Target: 16S rRNA aminocarboxypropyltransferase, from the TACK group (the sequence may be one domain of it): MDPVQLFVLHLHQCDPRKCTSLKLKRFGLVRLVGSPRRLPGGAIILTPFSRRVLNPSDRVTAVRRGIVAVDCSWNEIEVLRSLRLRGFGRRLPLLFAANPINYAKPHKLSTVEAFAAALYILGFEELADRLLSLFKWGPHFVSLNERLLSLYAKAKSESEVVDAERQIVRELLGG
Starting design, a 78-residue minibinder and the first running best: QKLTPEQLFTIFFSVGLRSENPEEAEENLKELIKIYAENGGDAKELIKELAEKAKEEIKEGEFVPPLKEFLKIIERLQ

Backbone model:
Amino acid sequence: MDPVQLFVLHLHQCDPRKCTSLKLKRFGLVRLVGSPRRLPGGAIILTPFSRRVLNPSDRVTAVRRGIVAVDCSWNEIEVLRSLRLRGFGRRLPLLFAANPINYAKPHKLSTVEAFAAALYILGFEELADRLLSLFKWGPHFVSLNERLLSLYAKAKSESEVVDAERQIVRELLGG
Amino acid sequence: QKLTPEQLFTIFFSVGLRSENPEEAEENLKELIKIYAENGGDAKELIKELAEKAKEEIKEGEFVPPLKEFLKIIERLQ
């Protein structure tokens, strides 16, 4: 039994280059749903627009209600806003994409990368590795972000994740 | 290892917009720019490049509302 249920809100046909969620579904690792009404209430919802940052204290909610990734056009902002009414929006802290389309762009993580990041931060590293192993480039996501993920996963609160992120940014900008 | 221009834009955009209000966002961005400059970066050139990149990203049609907010703040820093 997997410790956390993973859901993808899949609102329209996805770009084949962004369809990591379809492979995850084929391997039984996520459930795809076509409507916000079919999502579990009170889940963690991964969105770049939340003021709240995903942190280890979200683990209880994730185990109890699951984690949702949204697979839609970001120009459909109204869909993301209605999702806030049915769950807890969380943005991921700074992480770099390993997927070849958006390499090193933190705001352009693929669905599998977003799930793996969340799972890693919440302490579910084995499940994260299983998701990533389905993609040839997937394990590189962890090595690319090894220090970042380690610091975020050790945090005890949202503020500690924010502080770790700021520390990393200062080091990157400072050389 | 120096950051690529794309990595720099992404860091400033992602971190700069985490604030609860525009004034706090502006102060956070000023702090990041100061760190960049203290380590040998050209702050004036950086600000110009961030604005140009935001305009390019807006044309691509993703993240337009937060990109417009970011652009307003960056242009005030010029």
């Amino acid at each position: 039994m997997d410790p956390v249920q993973l859901f993808v809100l899949h609102l329209h046909q996805c770009d084949p280059r962004k369809c990591t969620s379809l492979k995850l579904k084929r391997f039984g690792l996520v459930r795809l749903v076509g409507s916000p009404r079919r999502l579990p209430g009170g889940a963690i919802i991964l969105t770049p627009f939340s003021r709240r940052v995903l942190n280890p204290s979200d683990r209880v909610t994730a185990v109890r209600r699951g984690i949702v990734a949204v697979d839609c056009s970001w120009n459909e902002i109204e869909v993301l806003r209605s999702l806030r009414l049915r769950g807890f929006g969380r943005r991921l802290p700074l992480l770099f994409a390993a997927n070849p389309i958006n390499y090193a762009k933190p705001h352009k993580l693929s669905t599998v990368e977003a799930f793996a990041a969340a799972l890693y931060i919440l302490g579910f590293e084995e499940l994260a590795d299983r998701l990533l192993s389905l993609f040839k480039w997937g394990p590189h996501f962890v090595s690319l972000n090894e220090r970042l993920l380690s610091l975020y996963a050790k945090a005890k609160s949202e503020s500690e994740v924010v502080d770790a992120e700021r520390q990393i940014v200062r080091e990157l900008l400072g050389g | 290892q120096k950051l690529t221009p794309e990595q720099l834009f992404t860091i400033f955009f992602s971190v700069g917009l985490r604030s609860e209000n525009p004034e706090e966002a502006e102060e956070n961005l000023k702090e990041l720019i100061k760190i960049y400059a203290e380590n040998g970066g050209d702050a004036k050139e950086l600000i110009k490049e961030l604005a140009e990149k935001a305009k390019e990203e807006i044309k691509e049609g993703e993240f337009v509302p937060p990109l417009k907010e970011f652009l307003k703040i960056i242009e005030r820093l010029q």

Nobody has measured binding here; the structures and the effects alike are computed by a structure prediction model.

## Trial 1: T10F, I35W, Y36I, G61T

In the starting design, T10 (helix 1) packs against the target's K105, P106 and H107. In helix 2, I35 lies on the target's R170 and L173, while Y36 only grazes L173. G61, in a loop, makes a backbone hydrogen bond to the target's N75. Can you tell me, please, whether predicted binding gets worse or better with these four replacements?

Result: Much worse, most likely. The model settles on no reliable pose, so there are no new contacts to read. One possible reason is crowding, since T10F and G61T both add bulk where the binder had a small residue. The running best is unchanged.

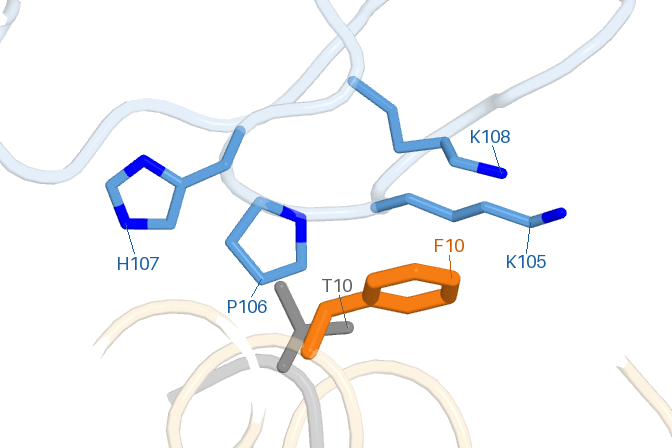
Close-up of T10F near the target's K105, P106, H107 and K108, with the old side chain in gray, the new one in orange and the target's residues in blue. The close-ups each come from a single predicted structure, whose polar contacts are dashed; a bond that most other predictions lack is treated as absent in the text.

## Trial 2: E20D, E62P

Both positions are in loops. E20 lightly touches the target's R51, and E62 forms a salt bridge with the target's K108. Classify the predicted effect of E20D plus E62P on binding as increased, decreased or unchanged.

Result: Unchanged, or close to it. D20 now brushes the target's F49. P62 has no charge to offer K108, but it packs on the target's W74 and shares a backbone hydrogen bond with it. Elsewhere, V15 gains packing on E165 and E31 a salt bridge with R166, while T10 loses K105 and G61 its bond to N75. Gains and losses may roughly cancel. Neither replacement is carried forward.

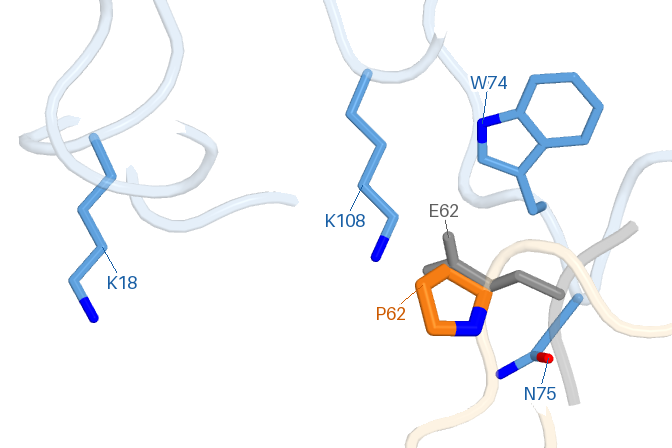
Close-up of E62P, with the target's K18, W74, N75 and K108.

## Trial 3: R18E, F63M

R18, in helix 1, packs on the target's R91 despite their like charges, and forms a salt bridge with the target's E165. F63, in a loop, packs on the target's W74, H107 and K108. What happens to predicted binding in the R18E, F63M variant?

Result: It likely goes down. E18 reverses the pattern: it pairs with R91 but now sits near the like-charged E165. M63 keeps only W74. Reversing the charge at 18 probably trades one repulsion for another, though the trial cannot separate that from the change at 63. The starting design remains the running best.

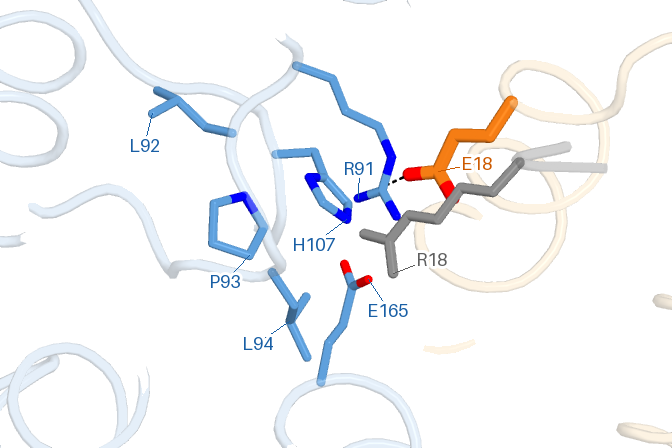
Close-up of R18E, with the target's R91, L92, P93, L94, H107 and E165.

## Trial 4: L3V, L32Q

L3, in the loop before helix 1, packs on the target's L172. L32, in helix 2, packs on the target's L173. Is it correct to say that the L3V, L32Q variant is predicted to outperform the running best?

Result: Incorrect; it is expected to fall far short. No trustworthy pose emerges, so the new contacts are unknown. L32Q puts a polar group against a greasy leucine, a likely mismatch, but L3V came with it and may share the blame. Neither is kept.

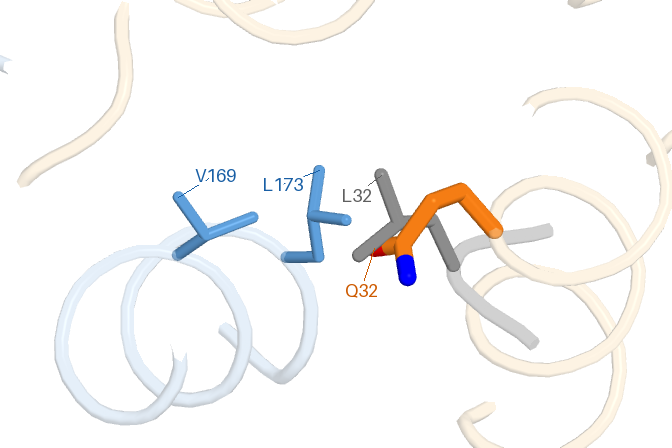
Close-up of L32Q, with the target's V169 and L173.

## Trial 5: V15I, E20R

V15, in helix 1, lightly touches the target's V169. E20, in the loop after that helix, lightly touches the target's R51. Can you tell me, please, whether predicted binding gets worse or better with V15I and E20R?

Result: Worse, most likely. I15 has no lasting contact with the target. R20 packs on R51, bringing two positive charges together, and that repulsion may be part of the cost. P66 also loses its packing on the target's F49. The running best stays as it was.

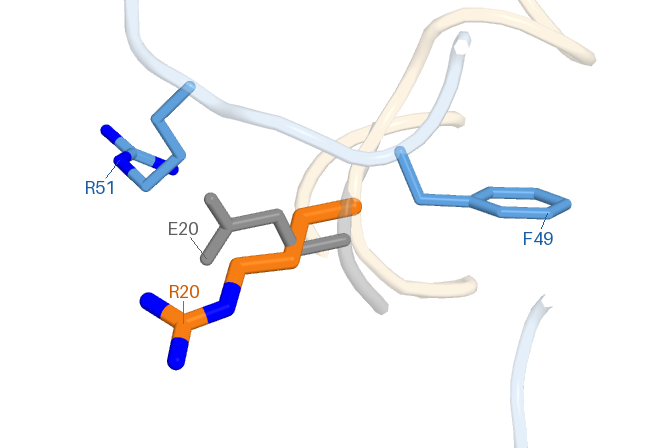
Close-up of E20R, with the old binder laid onto the new pose and the target's F49 and R51 drawn.

## Trial 6: K30S, I35S, I58A, E62K

K30 (helix 2) and I58 (helix 3) have no lasting contact with the target. I35 packs on the target's R170 and L173, and E62 holds its salt bridge with the target's K108. Classify the predicted effect of these four replacements on binding as increased, decreased or unchanged.

Result: Decreased, and by a lot. The pose is too uncertain to show what the new residues touch. E62K would set a positive charge where a negative one had met K108, a plausible source of trouble, but the other three replacements are not ruled out. All four are dropped.

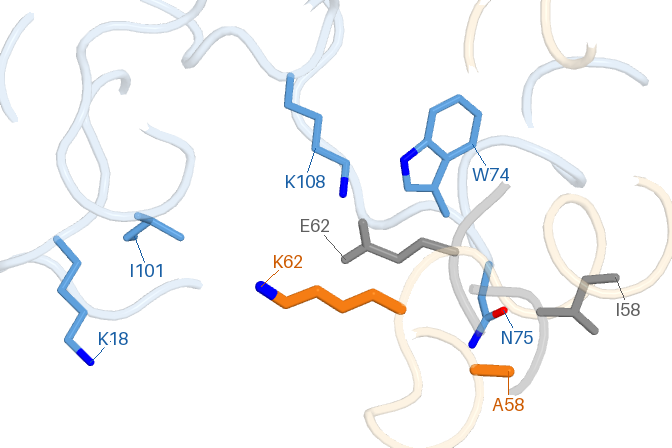
Close-up of E62K and I58A, with the target's K18, W74, N75, I101 and K108.

## Trial 7: S14H, E62D

S14, in helix 1, only grazes the target's P106 and H107. E62 still pairs with the target's K108. What happens to predicted binding in the S14H, E62D variant?

Result: It likely goes up. H14 packs on the target's R91 and L94, and its side chain hydrogen-bonds to the backbone of L92. D62 gives up the salt bridge and makes only light contact with K18, S73, W74 and N75. The visible gain is at 14, where a larger, aromatic side chain that can also hydrogen-bond seems to suit the surface. The trial does not isolate it from E62D. Both are carried forward in the new running best.

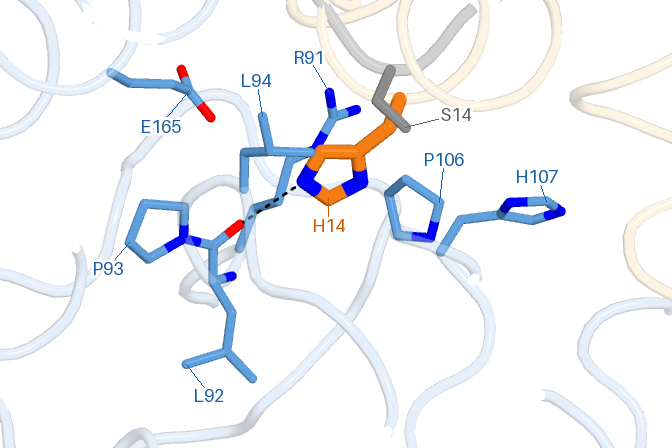
Close-up of S14H, with the target's R91, L92, P93, L94, P106, H107 and E165.

## Trial 8: K53L, F63M

K53, in helix 3, has no lasting contact with the target. F63 now packs on the target's P48 and W74. Is it correct to say that the K53L, F63M variant is predicted to outperform the running best?

Result: Incorrect; it is expected to underperform. L53 still touches nothing lasting, and M63 keeps W74 but loses P48. E20 gains a salt bridge with the target's R51. H14 loses its hydrogen bond to L92, and V64 loses both its packing on N75 and its backbone bond there. The thinner contact at 63 may contribute, but K53L is not cleared. F63 and K53 stay.

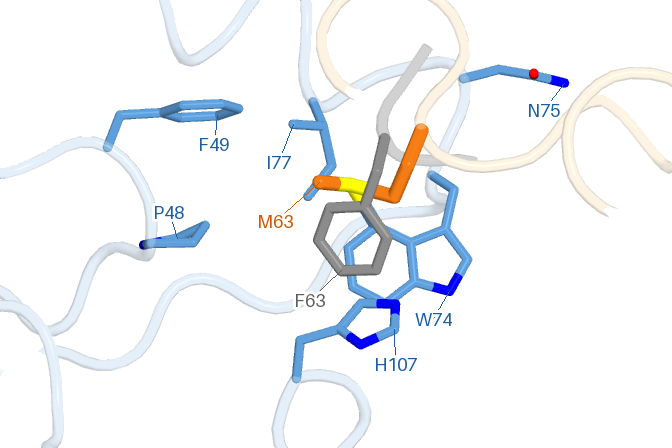
Close-up of F63M, with the target's P48, F49, W74, N75, I77 and H107.

## Trial 9: V15K, Y36V

In the running best, V15 packs on the target's V169, and Y36 lightly touches the target's L173. Can you tell me, please, whether predicted binding gets worse or better with V15K and Y36V?

Result: Worse, most likely. K15 makes no lasting contact, whereas V36 packs on L173. L17 gains F49, but H14 loses its bond to L92, E60 its salt bridge with K108, and V64 its packing on N75. A charged lysine is probably a poor partner for greasy V169, though the two replacements were not tried apart. Neither is adopted.

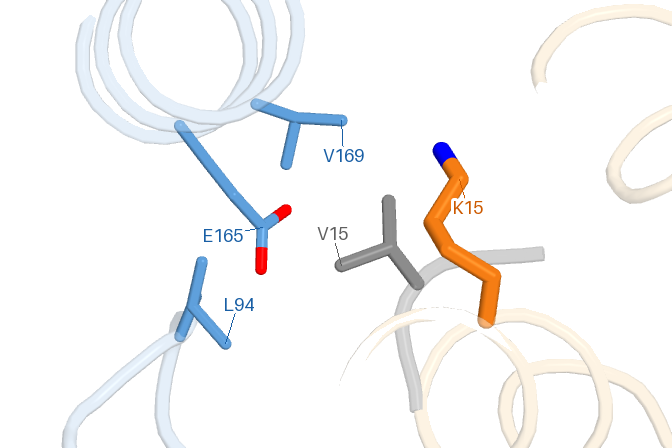
Close-up of V15K, with the target's L94, E165 and V169.

## Trial 10: E6M, L8Y, T10I, V15I

All four sit in helix 1. E6 lightly touches the target's K105, and L8 the target's L173. T10 packs on P106 and H107, and V15 on V169. Classify the predicted effect of these replacements on binding as increased, decreased or unchanged.

Result: Decreased, by a wide margin. Yet every new residue packs on the target: M6 on K105, Y8 on L173, I10 on K105 and P106, I15 on V169. P66 also gains W74. H14 loses its bond to L92, and V64 its packing and backbone bond to N75. These contacts do not explain so large a drop. The running best is kept.

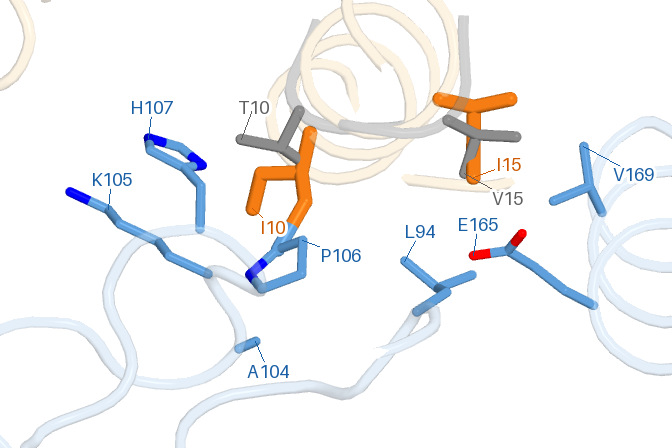
Close-up of T10I and V15I, with the target's L94, A104, K105, P106, H107, E165 and V169.

## Trial 11: E6D, E24Q, E57P, E60Y

E6 lightly touches the target's K105. E24, in helix 2, has a salt bridge with the target's R51; E57 and E60, in helix 3, each have one with the target's K108. What happens to predicted binding in this variant?

Result: It likely goes down. D6 packs on the target's A104, but Q24, P57 and Y60 make no lasting contact. The binder shifts, and H14 loses its bond to L92, while G61 and V64 lose their backbone bonds to N75. Removing three negative charges that faced positive residues is a likely factor, taken together rather than singly. None is kept.

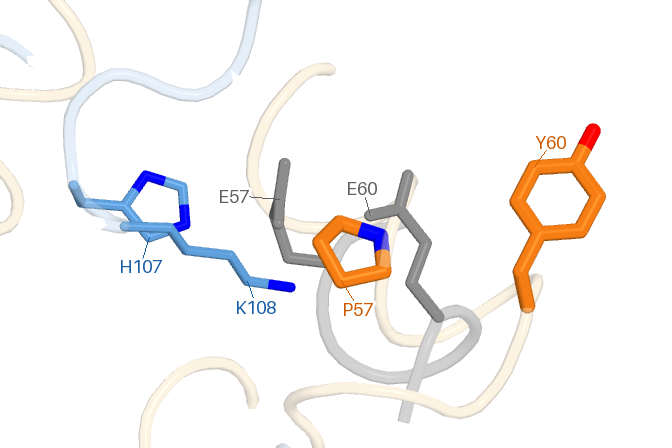
Close-up of E60Y and E57P, with the target's H107 and K108.

## Trial 12: R18I, I35F

R18 still sits against the like-charged R91 of the target and pairs with the target's E165. I35 packs on the target's R170 and L173. Is it correct to say that the R18I, I35F variant is predicted to outperform the running best?

Result: Correct; it is expected to do better. I18 still packs on R91, and F35 adds G174 to its contacts. T10 and I11 gain F96, and I11 also L173. The H14 bond to L92 and the backbone bonds from G61 and V64 to N75 are lost. A neutral, greasy residue at 18 avoids repelling either R91 or E165, which may help, but F35 could matter as much. Both join the running best.

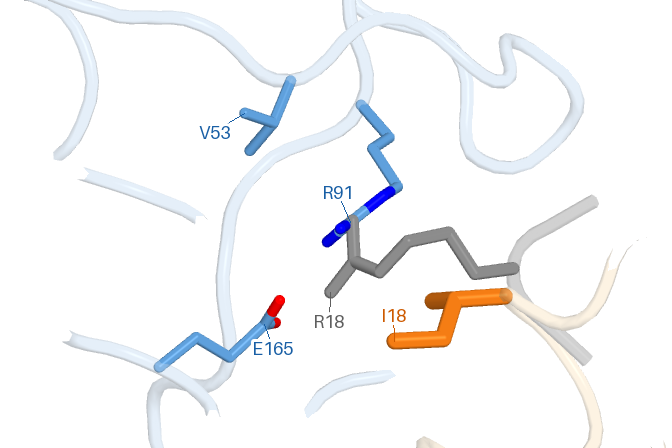
Close-up of R18I, with the target's V53, R91 and E165.

## Trial 13: Q1N, E27R

Neither Q1, at the start of the chain, nor E27, in helix 2, has a lasting contact with the target. Can you tell me, please, whether predicted binding gets worse or better with Q1N and E27R?

Result: Better, most likely. N1's side chain hydrogen-bonds to the backbone of the target's G175, while R27 still touches nothing lasting. H14 gains packing on P93 and E60 on K105; S19 loses a backbone bond to R51. The new bond at position 1 may help, but nothing in the contacts accounts for R27. Both are carried forward.

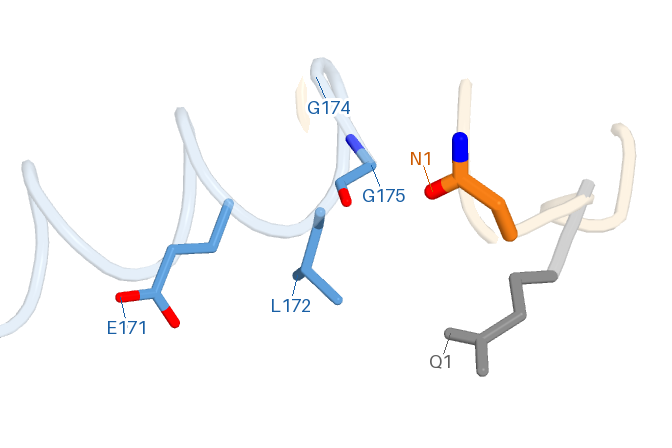
Close-up of Q1N, with the target's E171, L172, G174 and G175.

## Trial 14: L8H, E57A, F63M, P66Q

L8 lightly touches the target's L173. E57 packs on the target's K105 and P106 and pairs with K108. F63 packs on P48 and W74, and P66, in helix 4, has no lasting contact. Classify the predicted effect of these four replacements on binding as increased, decreased or unchanged.

Result: Increased. H8 touches L173 as lightly as before, and A57 only grazes A104 and H107. M63 packs on P48, F49 and W74 and makes a backbone hydrogen bond to N75, while Q66 packs on F49. F9 gains H107, I18 a backbone bond to R51, and E60 packing on A104. Greasy methionine seems able to fill this site here, although F63M was in two weaker variants earlier, so its setting matters. All four enter the running best.

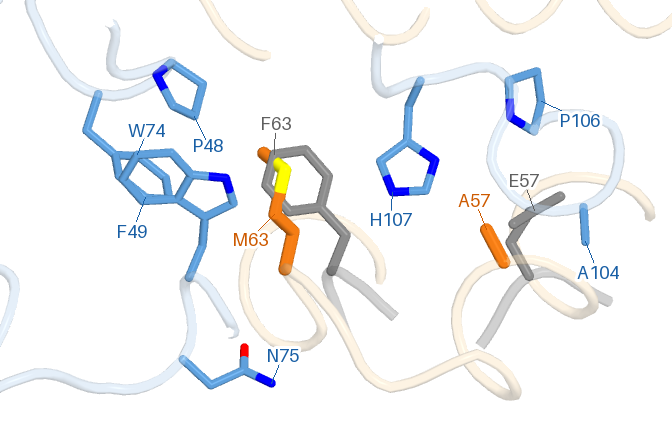
Close-up of F63M and E57A, with the target's P48, F49, W74, N75, A104, P106 and H107.

## Trial 15: Y36R, G61R

Y36 now packs on the target's L173, and G61 makes its backbone hydrogen bond to the target's N75. What happens to predicted binding in the Y36R, G61R variant?

Result: It likely goes down sharply. R36's side chain hydrogen-bonds to the backbone of L173, but R61 only grazes N75, and the binder shifts. T10 gains P106 and L17 gains H107; E6 loses P106, F9 loses H107 and T10 loses F96. A long side chain in place of glycine may disturb the close approach at 61, though Y36R could also be responsible. Both are dropped.

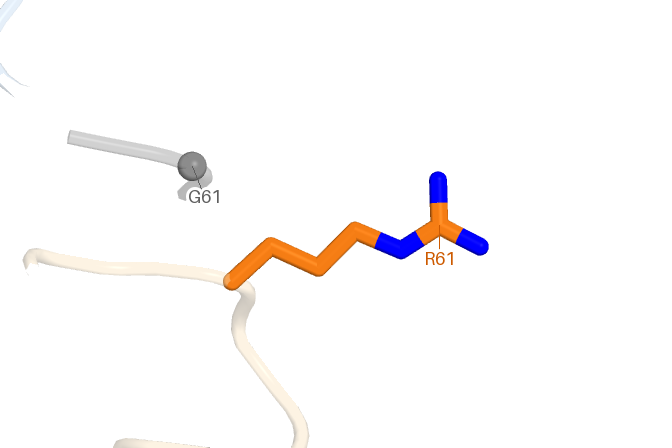
Close-up of G61R, where no target residue is close enough to be drawn.

## Trial 16: F12W, H14D

F12, in helix 1, packs on the target's L173. H14 packs on the target's P93 and L94, and its side chain hydrogen-bonds to the backbone of L94 and to E165. Is it correct to say that the F12W, H14D variant is predicted to outperform the running best?

Result: Incorrect; it is expected to do far worse. The model gives no dependable pose. D14 would bring a negative charge toward the negative E165, a likely problem, but F12W was not tested separately. F12 and H14 remain.

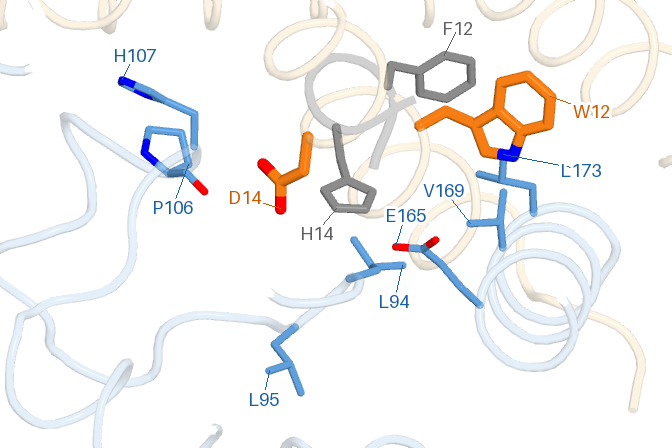
Close-up of H14D and F12W, with the variant laid onto the earlier design's pose and the target's L94, L95, P106, H107, E165, V169 and L173 drawn.

## Trial 17: Q7I, N39A, P65A, L67D

Q7, in helix 1, packs on the target's F96, and N39, in helix 2, on the target's G174. In helix 4, P65 lightly touches N75 and L67 lightly touches H107. Can you tell me, please, whether predicted binding gets worse or better with these replacements?

Result: Worse, most likely. I7 only grazes F96 and A104, A39 keeps G174, A65 brushes E78, and D67 touches nothing lasting. T10's side chain bonds to the backbone of A104 instead of P106 and packs on K105 and P106, while E6 loses P106 and F9 loses H107. Weaker contact along helix 1 may play a part; no single replacement can be blamed. The running best holds.

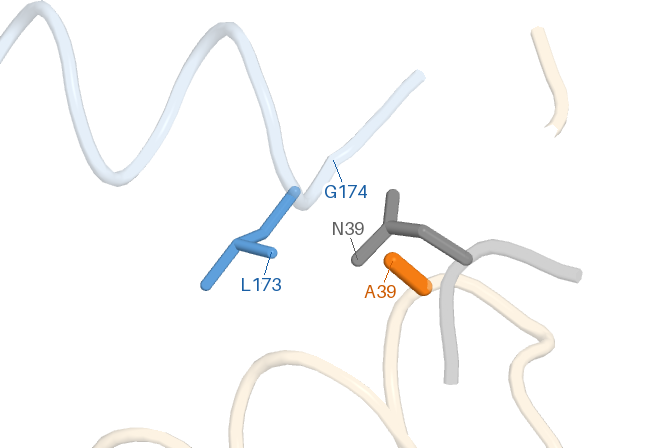
Close-up of N39A, with the target's L173 and G174.

## Trial 18: L3F, F35L

L3 packs on the target's L172, and F35 on the target's R170, L173 and G174. Classify the predicted effect of L3F plus F35L on binding as increased, decreased or unchanged.

Result: Decreased, by a large step. F3 and L35 pack on the same target residues as before. F13 gains P106 and E31 a salt bridge with R170, while E6 loses P106, F9 loses H107, and T10 loses its side-chain bond to the backbone of P106. The contacts do not account for the size of the drop. Neither replacement is kept.

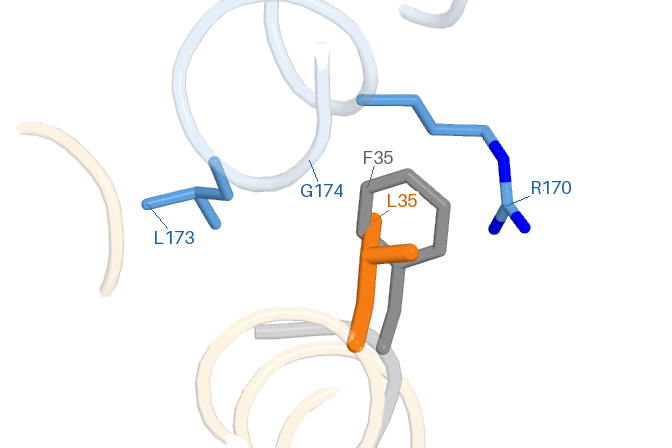
Close-up of F35L, with the target's R170, L173 and G174.

## Where does the binder end up?

The overall best is the design from trial 14, predicted to bind far better than the start and modelled with a confident interface. It carries Q1N, L8H, S14H, R18I, E27R, I35F, E57A, E62D, F63M and P66Q.

Final design: NKLTPEQHFTIFFHVGLISENPEEAERNLKELIKFYAENGGDAKELIKELAEKAKEAIKEGDMVPQLKEFLKIIERLQ

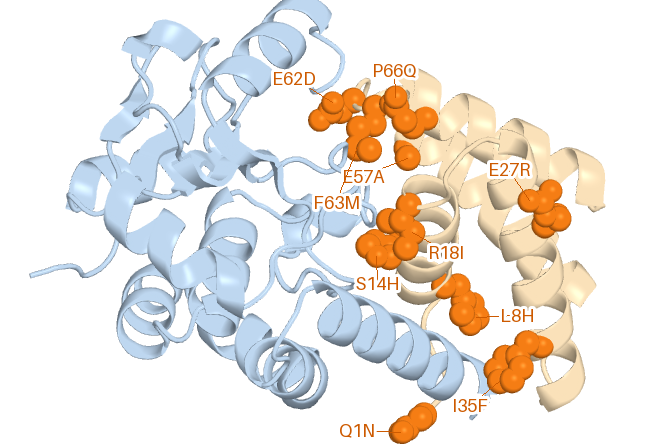
The whole final complex, with the target in pale blue, the binder in pale orange and the side chains that differ from the start as orange spheres.

## What does this target want from a binder?

The predictions favor a greasy face on helices 1 and 2. I11, F12, V15, L32, F35 and Y36 pack around the target's V169, L172 and L173, and L3 adds to L172. Polar or charged replacements at 15, 32, 35 and 36 appear only in weaker variants, always with partners. Greasy is not enough by itself, though: V15I and L3F also appear only in losing sets.

At 14, the predictions favor histidine, which packs on P93 and L94 and hydrogen-bonds to E165; an acid there is best avoided. At 18, a neutral, greasy residue looks safer than either charge between R91 and E165. At 10, keep the small, polar threonine, since both bulky replacements came in much weaker variants.

In the loop, keep glycine at 61, where its backbone meets N75. At 62, favor an acid, which in the final model pairs with K108 and bonds with S73; avoid a positive charge. At 63, a greasy side chain should cover P48, F49 and W74, and methionine's mixed record says its neighbors matter. At 20, avoid a positive charge facing R51.

Most of these lessons come from replacements made together, so they are leads to test one at a time.